The binder covers a patch of strands and loops, with a little helix, on a type II toxin-antitoxin system PemK/MazF family toxin. Every structure and binding effect here is a model's estimate, presumably sensible, and none is measured.

Target sequence: MFWARPAKTLPDSVVEAGKADGFVHVCEQAALMFGSDRRDPTTYRPVVAVRNDGPRFVVLPCTTKNSMNPADFFELNHQRVMWSRPSSDRTGFAYYRYEVVSGEHLKGKIGVMPQPARIELLTWLKSRY

Starting design, a two-helix minibinder: MAEIIEILKEAIETVAQKYIKVRNRMDDGDNSDETIKLYKKYLKKLKIWIELYDYLEKEKENQ

Here is the predicted structure of the unmutated complex.
Amino acid sequence: MFWARPAKTLPDSVVEAGKADGFVHVCEQAALMFGSDRRDPTTYRPVVAVRNDGPRFVVLPCTTKNSMNPADFFELNHQRVMWSRPSSDRTGFAYYRYEVVSGEHLKGKIGVMPQPARIELLTWLKSRY
Amino acid sequence: MAEIIEILKEAIETVAQKYIKVRNRMDDGDNSDETIKLYKKYLKKLKIWIELYDYLEKEKENQ
């Protein structure tokens, strides 16, 4: 039982800044481990795509809830994300433990993280690992 | 097709950066009609460009 060990290192493919697609996507909850013990699997969750290798995506699951460990989260505010709906600016935080999902589970784009913010995100992510 | 998608992606990036700058000006107290007009312009453009980008990506996958 070594599922916890992949989260201790960041694969080289994730650290390549040019591979982040820069979008916040809507993802089927059923495709994610984050929140799977508490959320209805038929619902959706925002994710930040840090790598798009279509059909495979490396994503950070997002939450609006306060974190017990703030070092594990990167804040998604108006200085970092252009939301396609202004009401979506409450999305909050991206979790550092990335997940790999198939693009078929991604159901739309709800935000854009431009290059300066993507660089901040990937720098933070790299330092968090 | 791939060139058009890449050009659109770059345009989306540019609009997003301009939107963030305008949003920061509004957060700092600039609520002039000019600034509000820019905010609305960039938000509308981004929504349209994202929809187009999604469409083009799906068409590329269906080739």

Round 1 tries E13T and N24A in the binder's first helix, and the result is predicted to bind more weakly than the start. Neither version has a reliable placement on the target, so contacts cannot explain the difference. The start remains the working design.

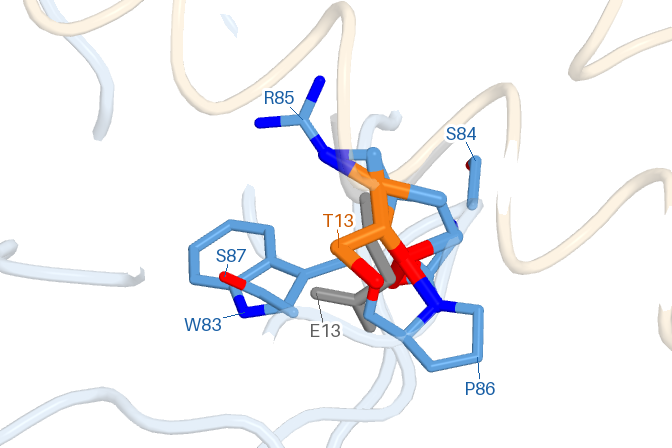
E13T near target W83 to S87, with the old binder laid onto the new pose, the old side chain gray, the new orange and target residues blue. Each close-up shows one of several predicted models, with close polar atoms joined by dashes; a bond that most other predictions lack is treated as absent in the text.

Round 2 pairs A16F with N24S, and predicted binding weakens. The position of the binder is still uncertain, leaving the cause open. Both mutations are dropped.

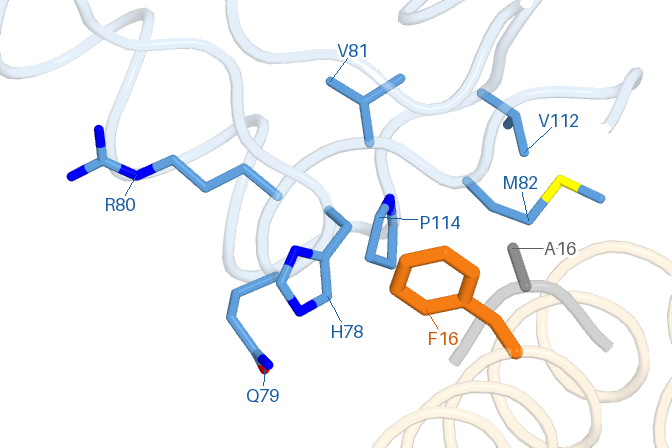
A16F with target H78 to M82, V112 and P114.

With E13D and L46F, round 3 is predicted to bind far more tightly. A defined pose emerges. On the first helix, D13 lies against target P114, hydrogen-bonds to the backbone of target Q115 and forms a salt bridge with target R118. On the second, F46 rests on target M82, S84, G111 and V112. An aromatic ring plausibly suits this largely nonpolar patch, as an acid suits the arginine, but their contributions cannot be separated. This becomes the working design.

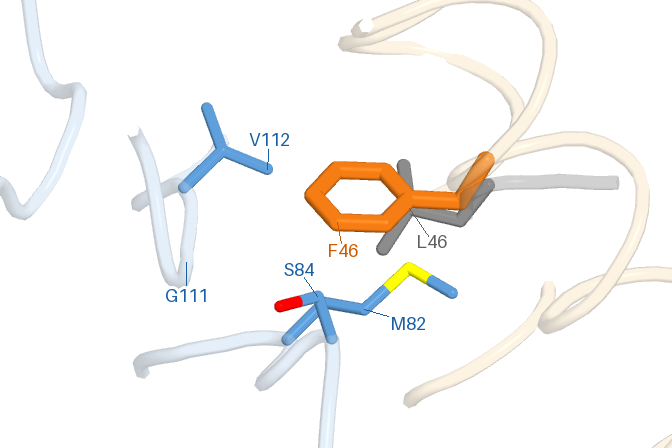
L46F with target M82, S84, G111 and V112.

Round 4 introduces Y19I and L43H and is predicted to bind more weakly. I19 keeps the tyrosine's contact with target M82. L43 sits against target S84, whereas H43 only grazes target M82 and W83, and binder F46 loses target G111. The more polar histidine may seat the second helix less well. Neither mutation stays.

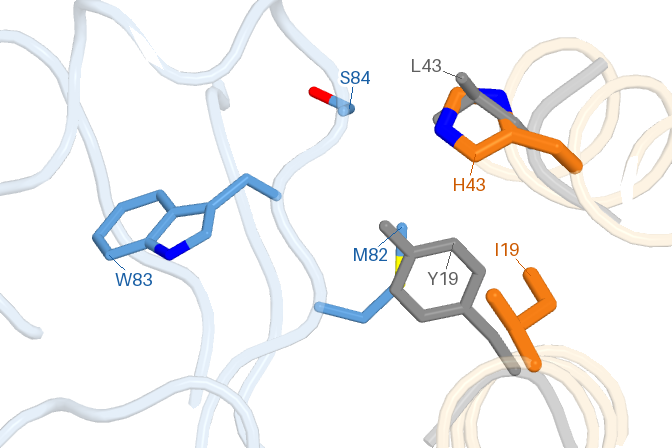
L43H and Y19I with target M82, W83 and S84.

In round 5, D13E and Y19W weaken predicted binding. The longer E13 keeps the bonds to target Q115 and R118 but leaves target P114. W19 reaches target P86 as well as M82, while binder V15 loses that methionine. Either the longer acid or the bulkier ring could be responsible, and both are discarded.

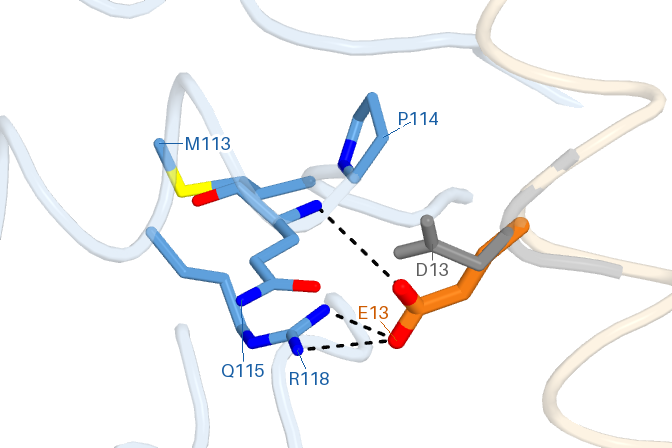
D13E with target M113, P114, Q115 and R118.

Round 6, V15Y with I20T, is predicted to bind far more weakly. In the working design, V15 touches target M82 and I20 lies on target Q79 and P114. The variant cannot be placed reliably, so crowding by tyrosine and loss of nonpolar surface with threonine are only possibilities. The working design stands.

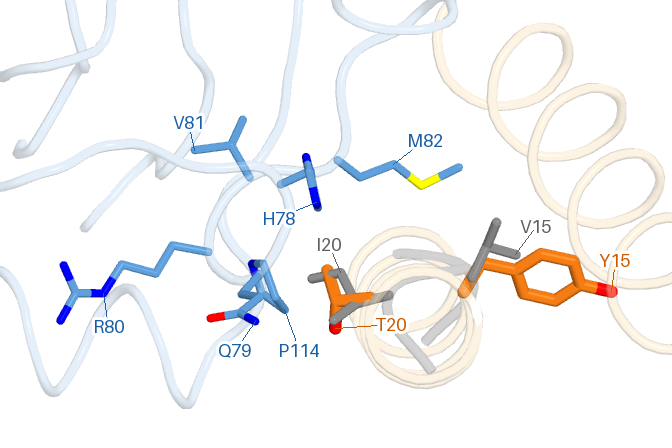
I20T and V15Y with target H78 to M82 and P114.

K9E and A16F follow in round 7, and predicted binding falls sharply. K9 rests on target F23 and hydrogen-bonds to the backbone of target D21, despite the like charge of target R118 nearby. A16 fits against target M82 and P114. An acid might repel target D21, and a ring might not fit where a methyl does, but the new pose is too uncertain to tell. Neither is kept.

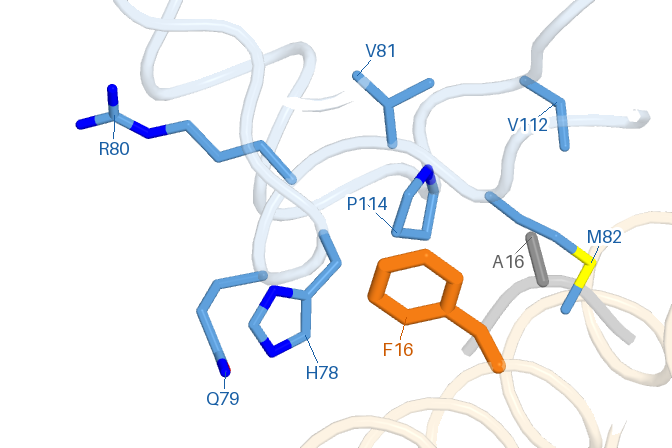
A16F beside target H78 to M82, V112 and P114.

Round 8 combines A16Y and I20R and is predicted to bind much more weakly. The binder moves elsewhere. Y16 meets target W3, A4 and M33, with a hydrogen bond to the A4 backbone, while R20 touches target M33 and S36 and pairs with target D37. The original seat around target P114 probably cannot accommodate this larger pair, which is dropped.

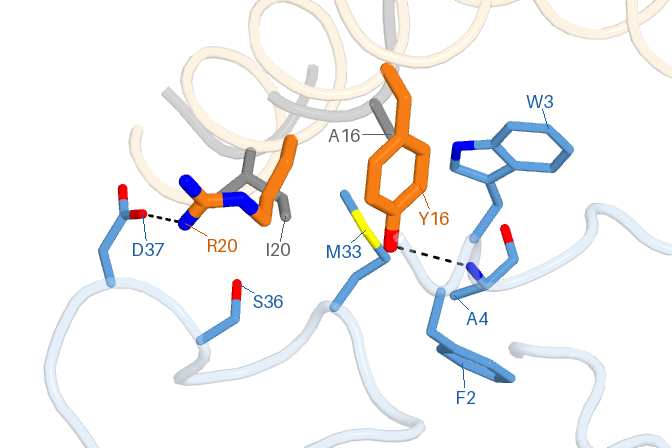
I20R and A16Y with target W3, A4, M33, S36 and D37, the old binder laid onto the new pose.

For round 9, D13E and N24K, the prediction is weaker binding. E13 again gives up target P114 while retaining its polar bonds. N24 hydrogen-bonds to target Q79, which K24 merely brushes. Either loss may matter, and the working design is unchanged.

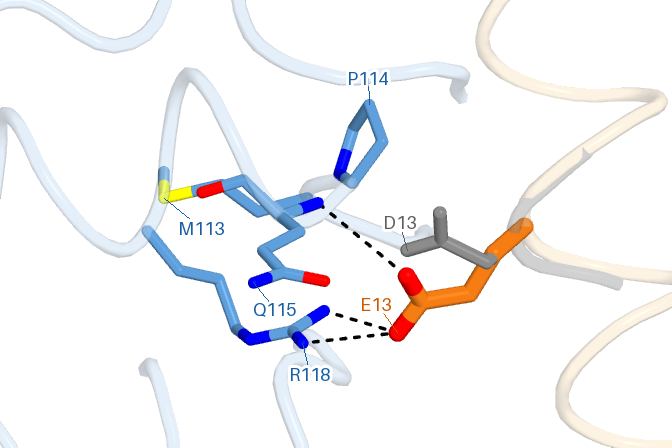
D13E beside target M113 to Q115 and R118.

Round 10 makes I20T and D27S, a pair predicted to bind more weakly. T20 still meets target Q79 and P114, though threonine offers less nonpolar surface. D27 leans on target H78 and hydrogen-bonds to it, whereas the shorter serine hardly reaches. Both changes could loosen the first helix, and neither carries forward.

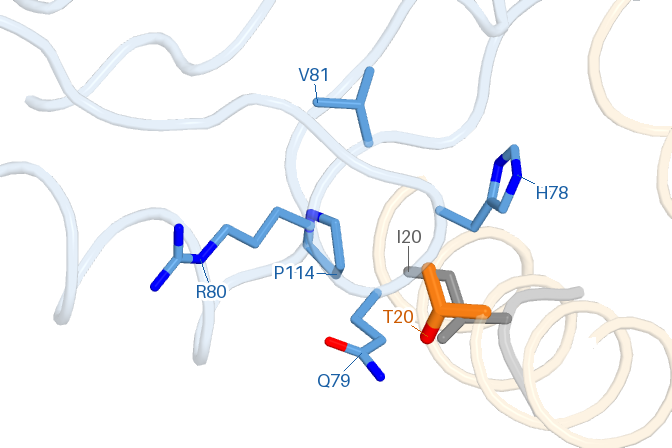
I20T with target H78 to V81 and P114.

Round 11 brings D13Y and Y53E, and the design is predicted to bind more tightly. Y13 trades the aspartate's contacts, including its salt bridge, for packing against target F23, V112 and R118 and a hydrogen bond to the backbone of target D21. Position 53 makes the opposite trade, from a ring against target F23 and K109 to a salt bridge with that lysine, which binder D54 relinquishes. Binder K9 now pairs with the charge of target D21. Both mutations join the working design.

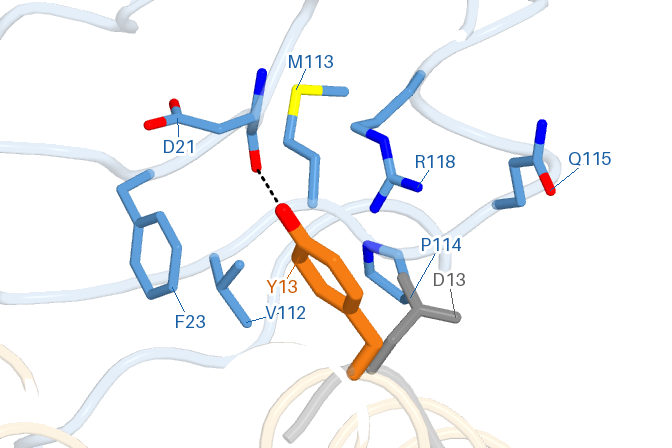
D13Y with target D21, F23, V112 to Q115 and R118.

Y19G alone, in round 12, is predicted to bind far more tightly. Glycine gives up nearly all of the tyrosine's contact with target M82, but binder I20 gains target V81 and M82, and binder Y13 gains target P114. Glycine usually destabilizes a helix, so the likely benefit is room for the first helix to settle closer. The working design takes G19.

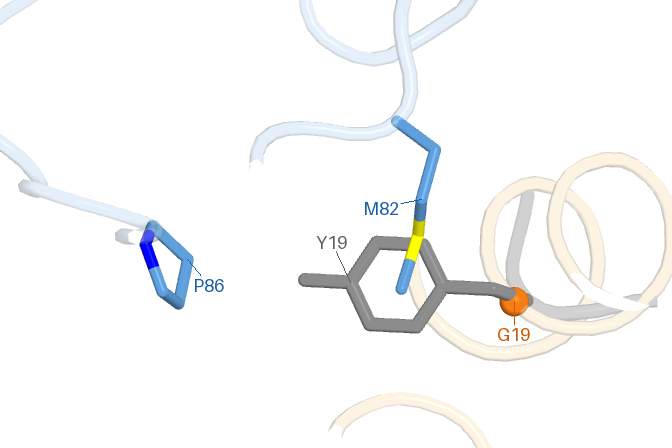
Y19G with target M82 and P86.

Round 13 tests the reversal E53Y, which weakens predicted binding. The ring returns to target F23 and K109, and binder D54 takes over the salt bridge. Meanwhile binder K9 loses its pairing with target D21, Y13 leaves target P114, and L43 leaves target P86. This single change supports glutamate here, perhaps because its pairing with the lysine helps align both helices. E53 stays.

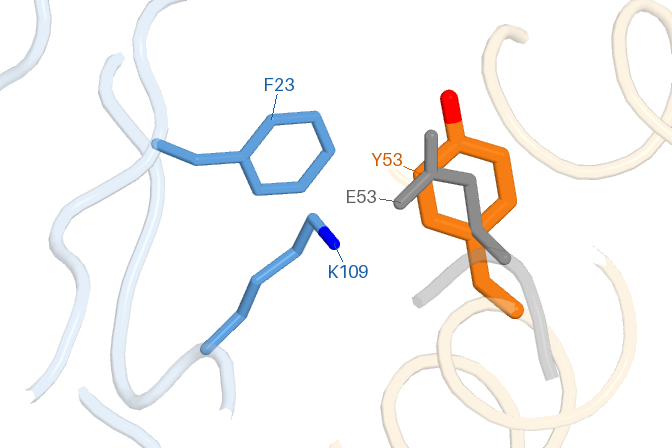
E53Y with target F23 and K109.

Restoring two starting residues with Y13E and F46L, round 14 is predicted to bind more weakly. E13 bonds to target Q115 and R118 but lacks the tyrosine's contacts with target D21, F23 and V112. L46 keeps target M82, S84 and V112 but misses target W83 and G111. The rings seem to cover this surface better, though their shares are unresolved, and both remain.

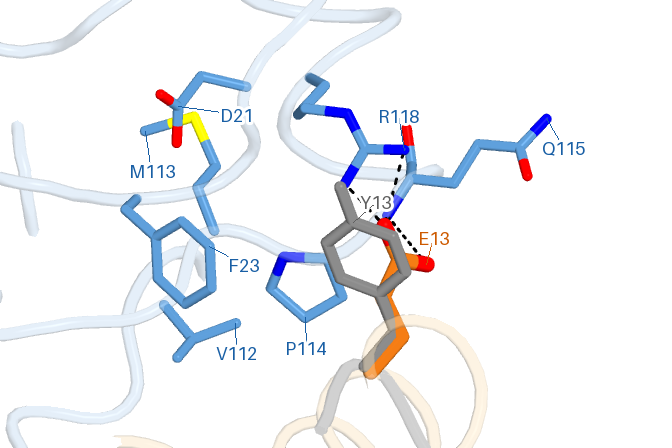
Y13E with target D21, F23, V112 to Q115 and R118.

In round 15, Y13F and D27E give far weaker predicted binding. F13 still lies on target F23, V112 and R118, but it leaves target P114 and has no hydroxyl for the backbone of target D21. Binder K9 also loses its salt bridge. E27 gains a hydrogen bond to target H78, which D27 now only skims. The missing hydroxyl is a plausible cause, although E27 cannot be excluded. Both mutations are set aside.

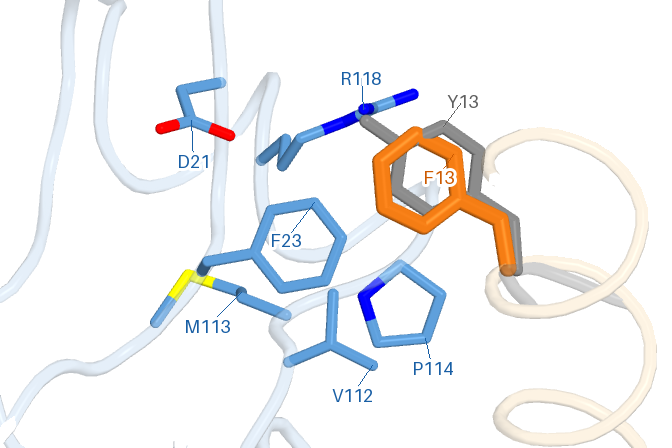
Y13F with target D21, F23, V112 to P114 and R118.

Round 16 makes Y13P and is predicted to bind far more weakly. Proline scarcely reaches target V112, P114 and R118 and loses target D21 and F23, as does binder K9. Binder A16 slips off target P114. Proline may also distort the helix, compounding the loss of the aromatic ring. Y13 stays.

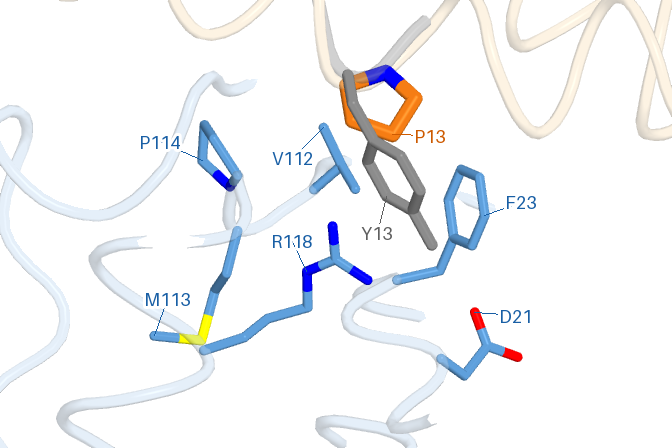
Y13P with target D21, F23, V112 to P114 and R118.

The best design overall comes from round 12 and carries E13Y, Y19G, L46F and Y53E. It has a confidently modelled interface and is predicted to bind far more tightly than the start.

Final sequence: MAEIIEILKEAIYTVAQKGIKVRNRMDDGDNSDETIKLYKKYLKKFKIWIELEDYLEKEKENQ

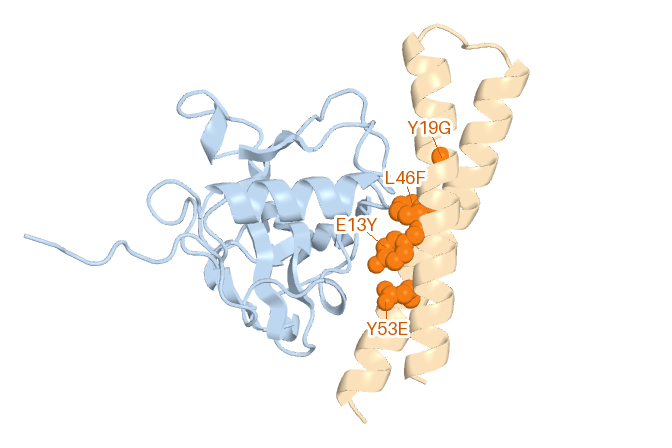
The final complex, with the target pale blue, the binder pale orange and side chains that differ from the start as orange spheres.

The predictions favor a binder that covers target F23, M82, V112 and P114 with closely fitting nonpolar groups. On the first helix, that means tyrosine at 13 for both packing and hydrogen bonding, a small alanine at 16, glycine at 19 and isoleucine at 20. On the second, it means phenylalanine at 46, flanked by L43 and I50. Complementary charges border this core, with binder K9 facing target D21 and binder E53 and E57 facing target K109. Single mutations support Y13, G19 and E53, while the other preferences rest on paired changes or modelled contacts. The predictions argue against proline at 13 and tyrosine at 19 or 53, and more tentatively against bulky rings at 15 or 16, polar replacements at 20 or 43, an acid at 9, and removing the hydroxyl from Y13.